Interviewer: The target is an ANTAR domain-containing protein from Micromonosporaceae: MQTALRSRVLIEQAKGVLAERLKLDMAEAFTLLRGDARNHNRRLSDLAQAIVDGTEQIPPATVANPPR

The starting antibody Fv, numbered sequentially along each chain, is: VH: QVQLPESGPRLVKPSETLSLTCSVSGESISTSGTFWTWIRQHPGKGLEWIGNINYLGNTQYSPSLKTRLTISIDTSKNQFYLRLNSATAADTAVYYCARDTIANPRIPGSVDGLDVWGQGTTVTVSS VL: DIVMTQSPLSLPVTPGEPASISCRSSQSLVLSPGINFLDWYLQKPGQSPQLLIYLASNRASGVPDRFSGSGSGTYFTLKISRVEAEDVGVYYCMQGAEYPFTFGQGTKVEIK

Co-folded model of the target and the binder:
Amino acid sequence: MQTALRSRVLIEQAKGVLAERLKLDMAEAFTLLRGDARNHNRRLSDLAQAIVDGTEQIPPATVANPPR
Amino acid sequence: QVQLPESGPRLVKPSETLSLTCSVSGESISTSGTFWTWIRQHPGKGLEWIGNINYLGNTQYSPSLKTRLTISIDTSKNQFYLRLNSATAADTAVYYCARDTIANPRIPGSVDGLDVWGQGTTVTVSS
Amino acid sequence: DIVMTQSPLSLPVTPGEPASISCRSSQSLVLSPGINFLDWYLQKPGQSPQLLIYLASNRASGVPDRFSGSGSGTYFTLKISRVEAEDVGVYYCMQGAEYPFTFGQGTKVEIK
Repeated sequence: MQTALRSRVLIEQAKGVLAERLKLDMAEAFTLLRGDARNHNRRLSDLAQAIVDGTEQIPPATVANPPR
Repeated sequence: QVQLPESGPRLVKPSETLSLTCSVSGESISTSGTFWTWIRQHPGKGLEWIGNINYLGNTQYSPSLKTRLTISIDTSKNQFYLRLNSATAADTAVYYCARDTIANPRIPGSVDGLDVWGQGTTVTVSS
Repeated sequence: DIVMTQSPLSLPVTPGEPASISCRSSQSLVLSPGINFLDWYLQKPGQSPQLLIYLASNRASGVPDRFSGSGSGTYFTLKISRVEAEDVGVYYCMQGAEYPFTFGQGTKVEIK
């Protein structure tokens, strides 16, 4: 069984990817990550893994505004 | 202004199906980051979350009701629905529909939570 | 299921005085550092519930600044700095951290 620590590490890594790519702070990045996971009925850690692996991304037009 | 009127029969016989409609006005039901939600309140009691659905058809159900519960959505009519099979007197309650909004920090005035509620409709399950 | 426990269940108040309602959860409502998925709702007599506070401490649109929320983890407080007659009703906390979402039992605030 995967530990809660492993899932937390993935979530923190995905937040960092989103924060860098979309110019968000970490709280904003988490809000978008959780929102997308809920919107698509996904486990948060599964989405986080996919973002870290580069196999998925959160669409910028429907979830987040570009930085000004 | 977003409004969520509930409608449906006010009296349901035991063993029959309780069916309600929530009509969404002032906003498209096909809004990302929103979960269309059913909540009920038994006479003289507190609030009970029943379940929700989003525009993609993804649902979540309260485990206590899951075996009897269906929530569905019709985006062309801007409506979502509650269907509770095998009704009993324990299902007598005021039923609310509500909009559950996921905060988006990039949208000014964005809130998180059940930010719009219908007026509620009383359903009685009785012979 | 996360159990939400409110205290007190009945709160008679005098207008102009402060009021405080607590809410405890059976497990942490923190999903990310600094983010607590705890809401407060008010149901005035004969009305539908209305959102007061979201994410533990943010006032919803149109909610007076006499209402404030605080707390983290498993213990949360709603405060009314100076109660007004229009503040009567039943206050509910709700967790939105994990399904099924769950409400506290409610706190009935009424004028003494």

Designer: Every verdict on binding here is computed from predicted structures, and nothing is measured.

Interviewer: The first variant is light P33->D + light F37->L + light A97->L. What happens?

Designer: Light F37 rests on target F30 and R34, light P33 grazes target E12 and K15, and light A97 grazes target R34. The variant comes out behind the start in the prediction. No reliable pose emerges, so lost aromatic packing is only a possible cause.

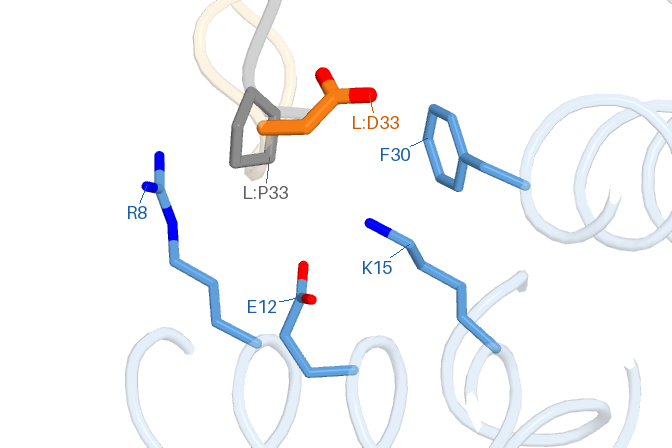
Light P33->D near target E12 and K15, with the old side chain gray, the new one orange and target residues blue. Here and below, any dashes link polar atoms that lie close in one sampled model; the text goes by what most predictions agree on, which may be fewer bonds.

Interviewer: What about light S32->Y + light Y99->E?

Designer: Light S32 hydrogen-bonds to target K15 and touches target F30, while light Y99 hydrogen-bonds to target R38. The modelled interface deteriorates. The antibody's placement is uncertain, but both bonds may be lost.

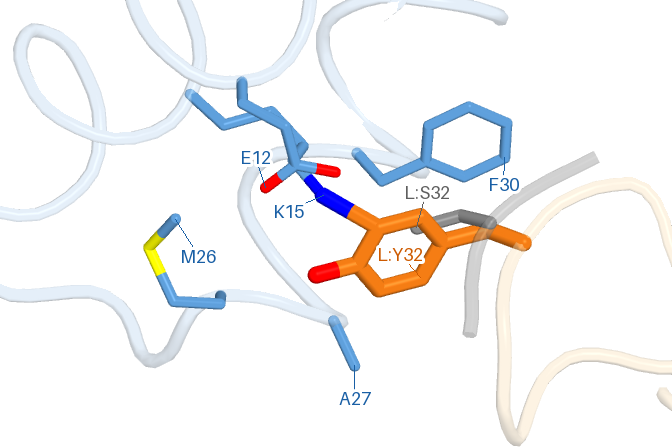
Light S32->Y beside target K15 and F30.

Interviewer: And heavy G33->F + heavy N54->I + light I35->T?

Designer: Heavy G33 brushes target N39, whose backbone hydrogen-bonds to heavy N54, and light I35 lies against target A27 and F30. This set is expected to reduce affinity. There is no dependable geometry to inspect, though isoleucine cannot make that side-chain bond and threonine offers less nonpolar surface.

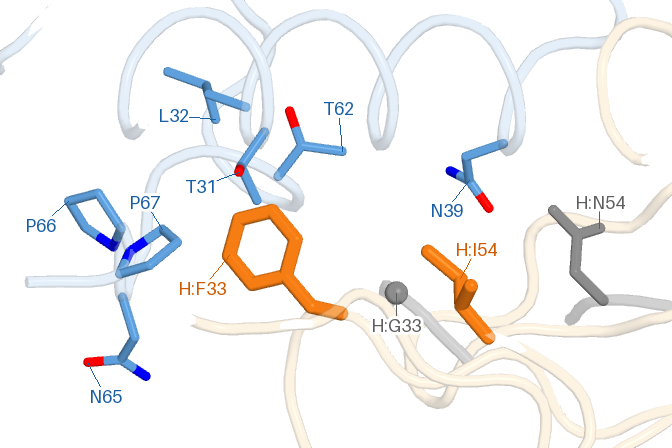
Heavy G33->F + heavy N54->I with target L32, N39 and T62.

Interviewer: How does heavy G33->Y + heavy N104->I + light A97->V fare?

Designer: All three make only glancing contact beforehand, with target N39, V63 and A64, and R34 respectively. The modelled interface improves, making this the running best. Heavy Y33 covers target G35, D36 and T62, hydrogen-bonds to target D36, and bonds through its backbone to target N39. Heavy T31 and I107 reach the target's tail, although heavy S32 loses its bond to target N39. The other two new side chains hardly engage, so tyrosine is the likeliest contributor, though it is not tested alone.

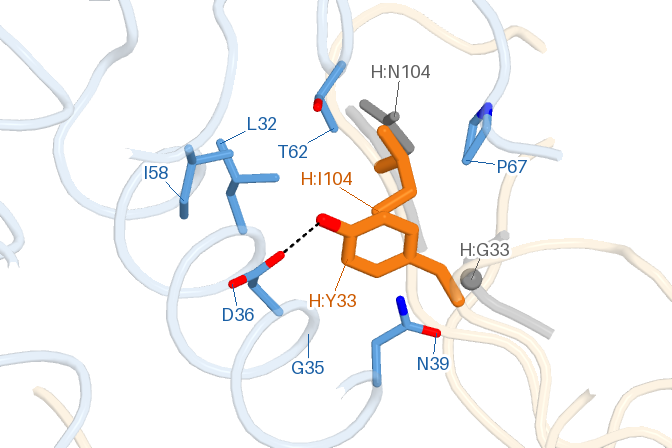
Heavy G33->Y + heavy N104->I with target G35, D36, N39 and T62.

Interviewer: From there, what does light P33->I + light F101->I do?

Designer: Light P33 now leans on target E12, and light F101 on target R38. The variant falls far behind in the prediction, without a trustworthy pose. It may miss proline's rigidity, the ring against arginine, or both.

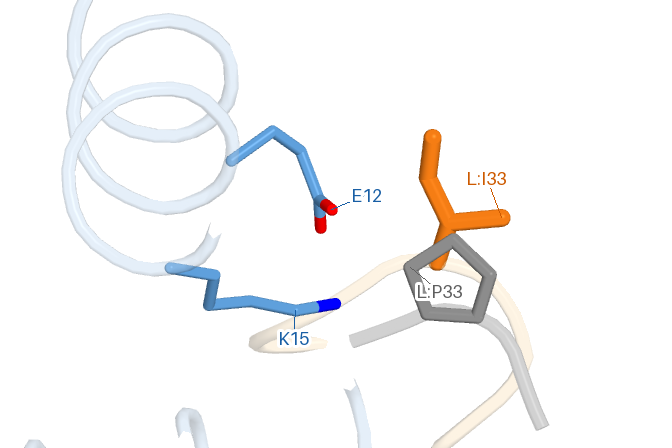
Light P33->I near target E12 and K15.

Interviewer: What about heavy R99->K + light G96->D?

Designer: Heavy R99 has no consistent target contact, and light G96 hydrogen-bonds through its backbone to target R34. The pair is expected to enhance affinity and joins the running best. Light D96 keeps that bond, and heavy I104 gains target V63, while some other heavy-chain packing disappears. A negative charge might suit target R34 and R38, but no new salt bridge appears, and the contacts do not clearly explain the gain.

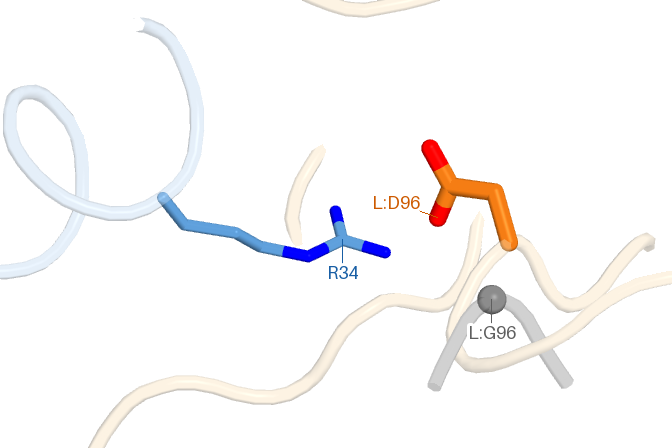
Light G96->D beside target R34.

Interviewer: And heavy I102->L + light F37->L?

Designer: Heavy I102 sits against target G35 and R38, and light F37 against target F30 and R34. The modelled interface deteriorates sharply. Heavy L102 keeps its partners, but light L37 loses target F30, and light L31 and V97 lose contacts with target R34. This suggests that the ring supports the whole patch, although the heavy replacement may also matter.

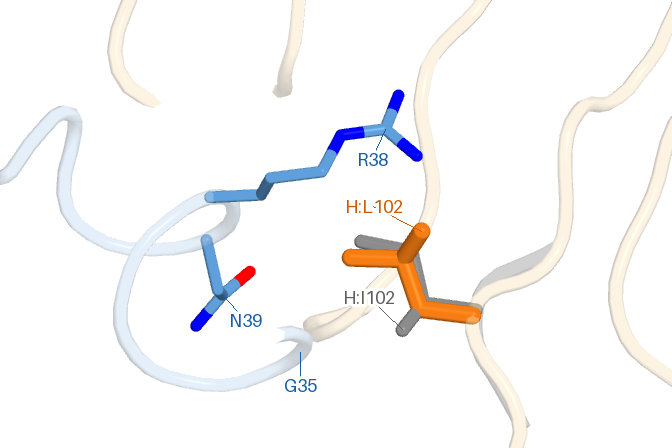
Heavy I102->L with target G35, R38 and N39.

Interviewer: What comes of heavy N54->Y + heavy R106->Y + light F37->Y?

Designer: Heavy N54 bonds to target N39's backbone, and light F37 contacts target F30 and R34. Heavy R106 bonds to target K23's backbone, lies along target L24 and forms a salt bridge with target E28. The prediction puts this variant far behind. Its pose is unresolved; tyrosine cannot preserve the salt bridge, and the other sites may be crowded.

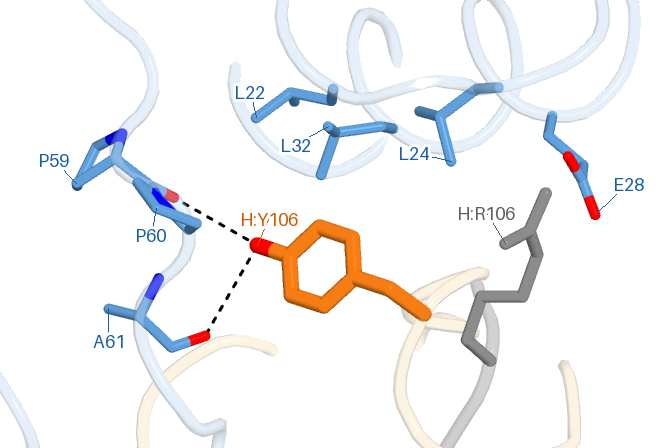
Heavy R106->Y near target L24 and E28.

Interviewer: How about heavy Y33->F + heavy I104->S?

Designer: Heavy Y33 hydrogen-bonds to target D36 and N39, while heavy I104 meets target T62 and V63. These replacements are expected to reduce affinity. Heavy F33 still packs but makes neither bond, heavy S104 scarcely reaches the target, and heavy R106 loses its salt bridge and backbone bond. Both the tyrosine hydroxyl and isoleucine's bulk could be contributing.

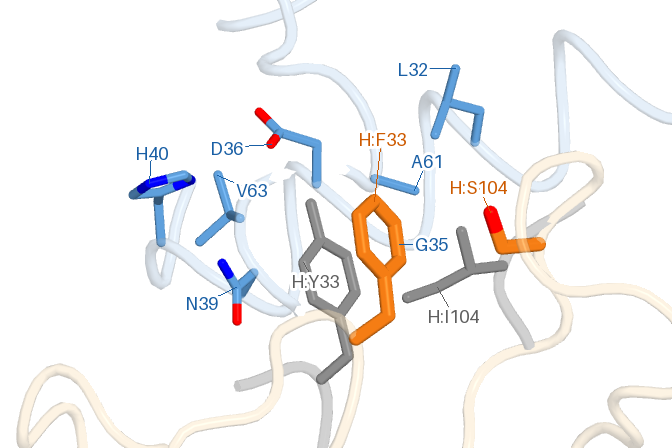
Heavy Y33->F + heavy I104->S with target L32, D36 and V63.

Interviewer: What happens with heavy F35->Y + heavy A103->I?

Designer: Heavy F35 lies against target R38, and heavy A103 skims target T31. The variant comes out ahead in the prediction and becomes the running best. Heavy Y35 retains the packing and adds a hydrogen bond to target R38's backbone, while heavy I103 remains peripheral. The added hydroxyl plausibly explains the gain, though the replacements are not separated.

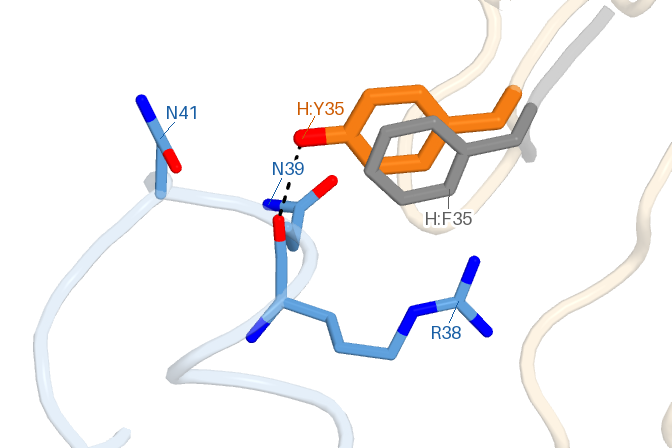
Heavy F35->Y beside target R38, N39 and N41.

Interviewer: And heavy S32->D + light P33->E?

Designer: Heavy S32 only brushes target N39, as light P33 does target K15. The prediction is essentially level, so the running best stays. Heavy D32 bonds to target N39, and light E33 gains packing and a salt bridge with target K15, but also approaches the negative target E12. Repulsion and the cost of stripping water from charges may cancel the gains.

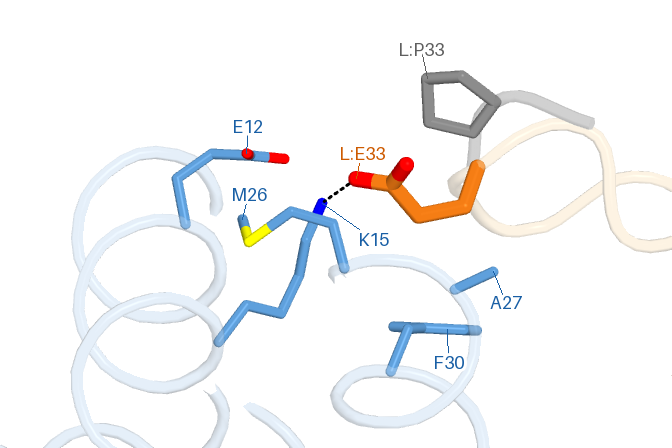
Light P33->E with target E12, K15, M26 and A27.

Interviewer: What about heavy Y33->N + heavy Y35->Q + heavy I107->V?

Designer: Heavy Y33 spans target G35, D36, N39 and T62, heavy Y35 holds target R38, and heavy I107 meets target V63 and A64. The modelled interface deteriorates greatly. Bonds to target N39 and R38 survive, and light D96 even gains a salt bridge with target R38. However, packing vanishes at all three sites and at heavy I104, suggesting that polar contacts cannot replace that buried surface.

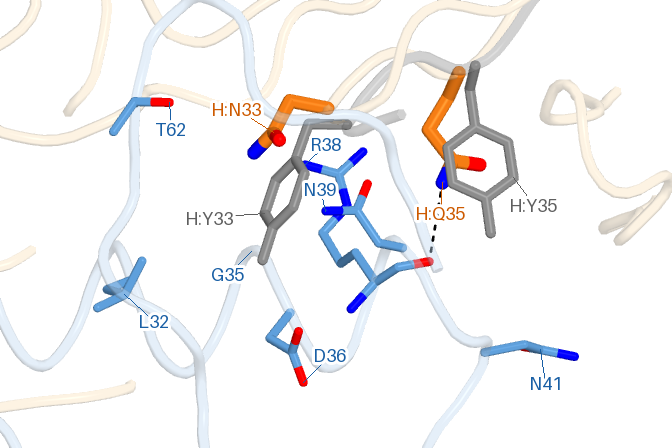
Heavy Y33->N + heavy Y35->Q with target D36, R38 and N39.

Interviewer: How does heavy S32->T + heavy R106->F do?

Designer: Heavy S32 grazes target N39, and heavy R106 engages target K23, L24 and E28. This pair comes out behind in the prediction. Threonine changes little locally, but heavy F106 finds no lasting partner, and heavy Y33, I104 and I107 shed some packing. Arginine's reach and charge probably help anchor the loop.

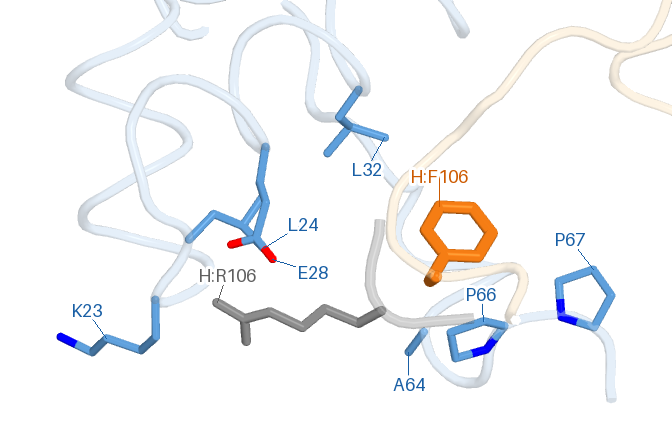
Heavy R106->F near target K23, L24 and E28.

Interviewer: And light L31->A + light F37->M?

Designer: Both original residues press against target F30 and R34. The change is expected to reduce affinity substantially. No convincing arrangement emerges, but a short alanine and a flexible methionine would presumably cover that patch poorly.

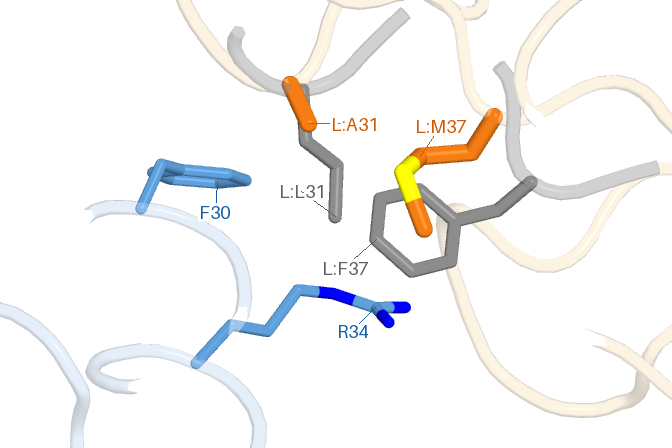
Light L31->A + light F37->M beside target F30 and R34.

Interviewer: What does heavy Y55->F + heavy P105->S give?

Designer: Heavy Y55 just reaches target N39, while heavy P105 rests on target E28 and L32. Here the modelled interface deteriorates. Heavy F55 has no stable contact, heavy S105 meets target V63 and P66 instead, and heavy I103 gains packing as heavy I104 and R106 lose some. Proline may hold this loop in a more favorable shape.

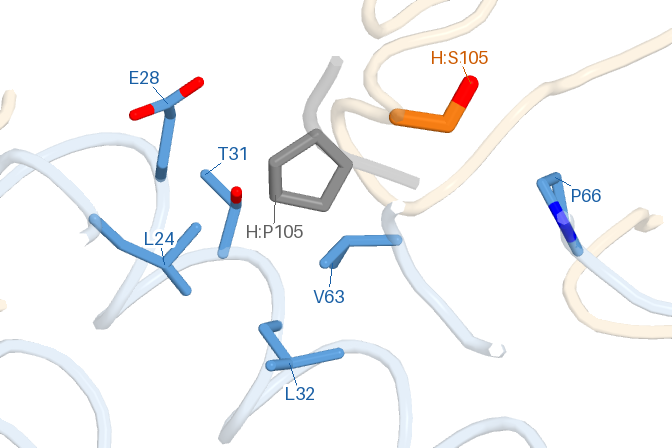
Heavy P105->S with target E28, L32, V63 and P66.

Interviewer: What about heavy N58->K + light S32->Q?

Designer: Heavy N58 touches target N41, and light S32 bonds to target K15 beside target F30. The variant lands far behind in the prediction and cannot be placed reliably. Longer side chains may not fit, which would agree with the earlier tyrosine at light 32, though neither is tested alone.

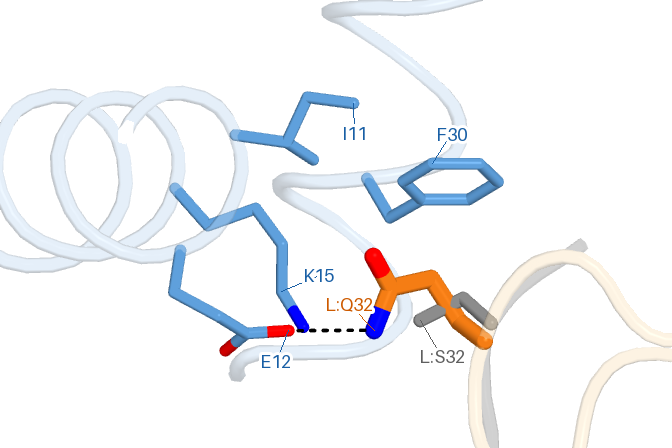
Light S32->Q near target K15 and F30.

Interviewer: And heavy Y55->Q + light L31->F?

Designer: Heavy Y55 lightly contacts target N39, and light L31 nestles against target F30 and R34. Predicted affinity drops steeply. With the pose uncertain, I can only infer that leucine's size suits this site, since variants with smaller and larger residues both fall behind.

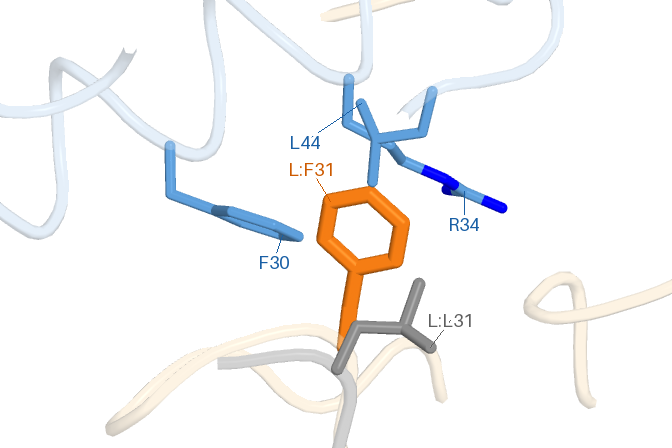
Light L31->F, laid onto the earlier design's pose, with target F30, R34 and L44.

Interviewer: Which design is best overall?

Designer: It carries heavy G33->Y + heavy F35->Y + heavy R99->K + heavy A103->I + heavy N104->I + light G96->D + light A97->V. It comes out far ahead of the start in the prediction, with moderate confidence in its interface.

Its sequence is: VH: QVQLPESGPRLVKPSETLSLTCSVSGESISTSYTYWTWIRQHPGKGLEWIGNINYLGNTQYSPSLKTRLTISIDTSKNQFYLRLNSATAADTAVYYCAKDTIIIPRIPGSVDGLDVWGQGTTVTVSS VL: DIVMTQSPLSLPVTPGEPASISCRSSQSLVLSPGINFLDWYLQKPGQSPQLLIYLASNRASGVPDRFSGSGSGTYFTLKISRVEAEDVGVYYCMQDVEYPFTFGQGTKVEIK

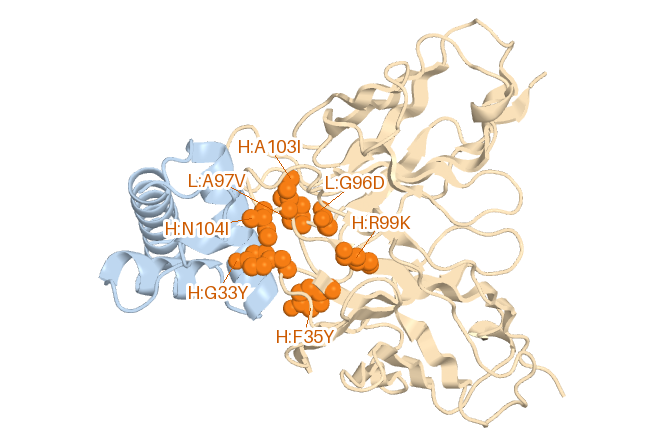
The final complex, with the target pale blue, the binder pale orange and side chains that differ from the start as orange spheres.

Interviewer: What does this target want from a binder?

Designer: The predictions favor close packing along the target helix from F30 to N39, reinforced by hydrogen bonds. Tyrosines at heavy 33 and 35 supply both. Target R38 is surrounded by acidic heavy D100, nonpolar heavy I102 and aromatic light Y99 and F101, while target F30 and R34 suit leucine at light 31 and phenylalanine at light 37.

Around that core, the models favor small polar residues at light 32 and heavy 54, arginine at heavy 106 facing target E28, proline at heavy 105, and isoleucines at heavy 104 and 107 against the target's tail. They disfavor trading rings for smaller side chains, enlarging those small polar residues or removing that arginine, and adding an acid near target E12 shows no net benefit. Because the replacements come in groups, each single-position preference remains an inference.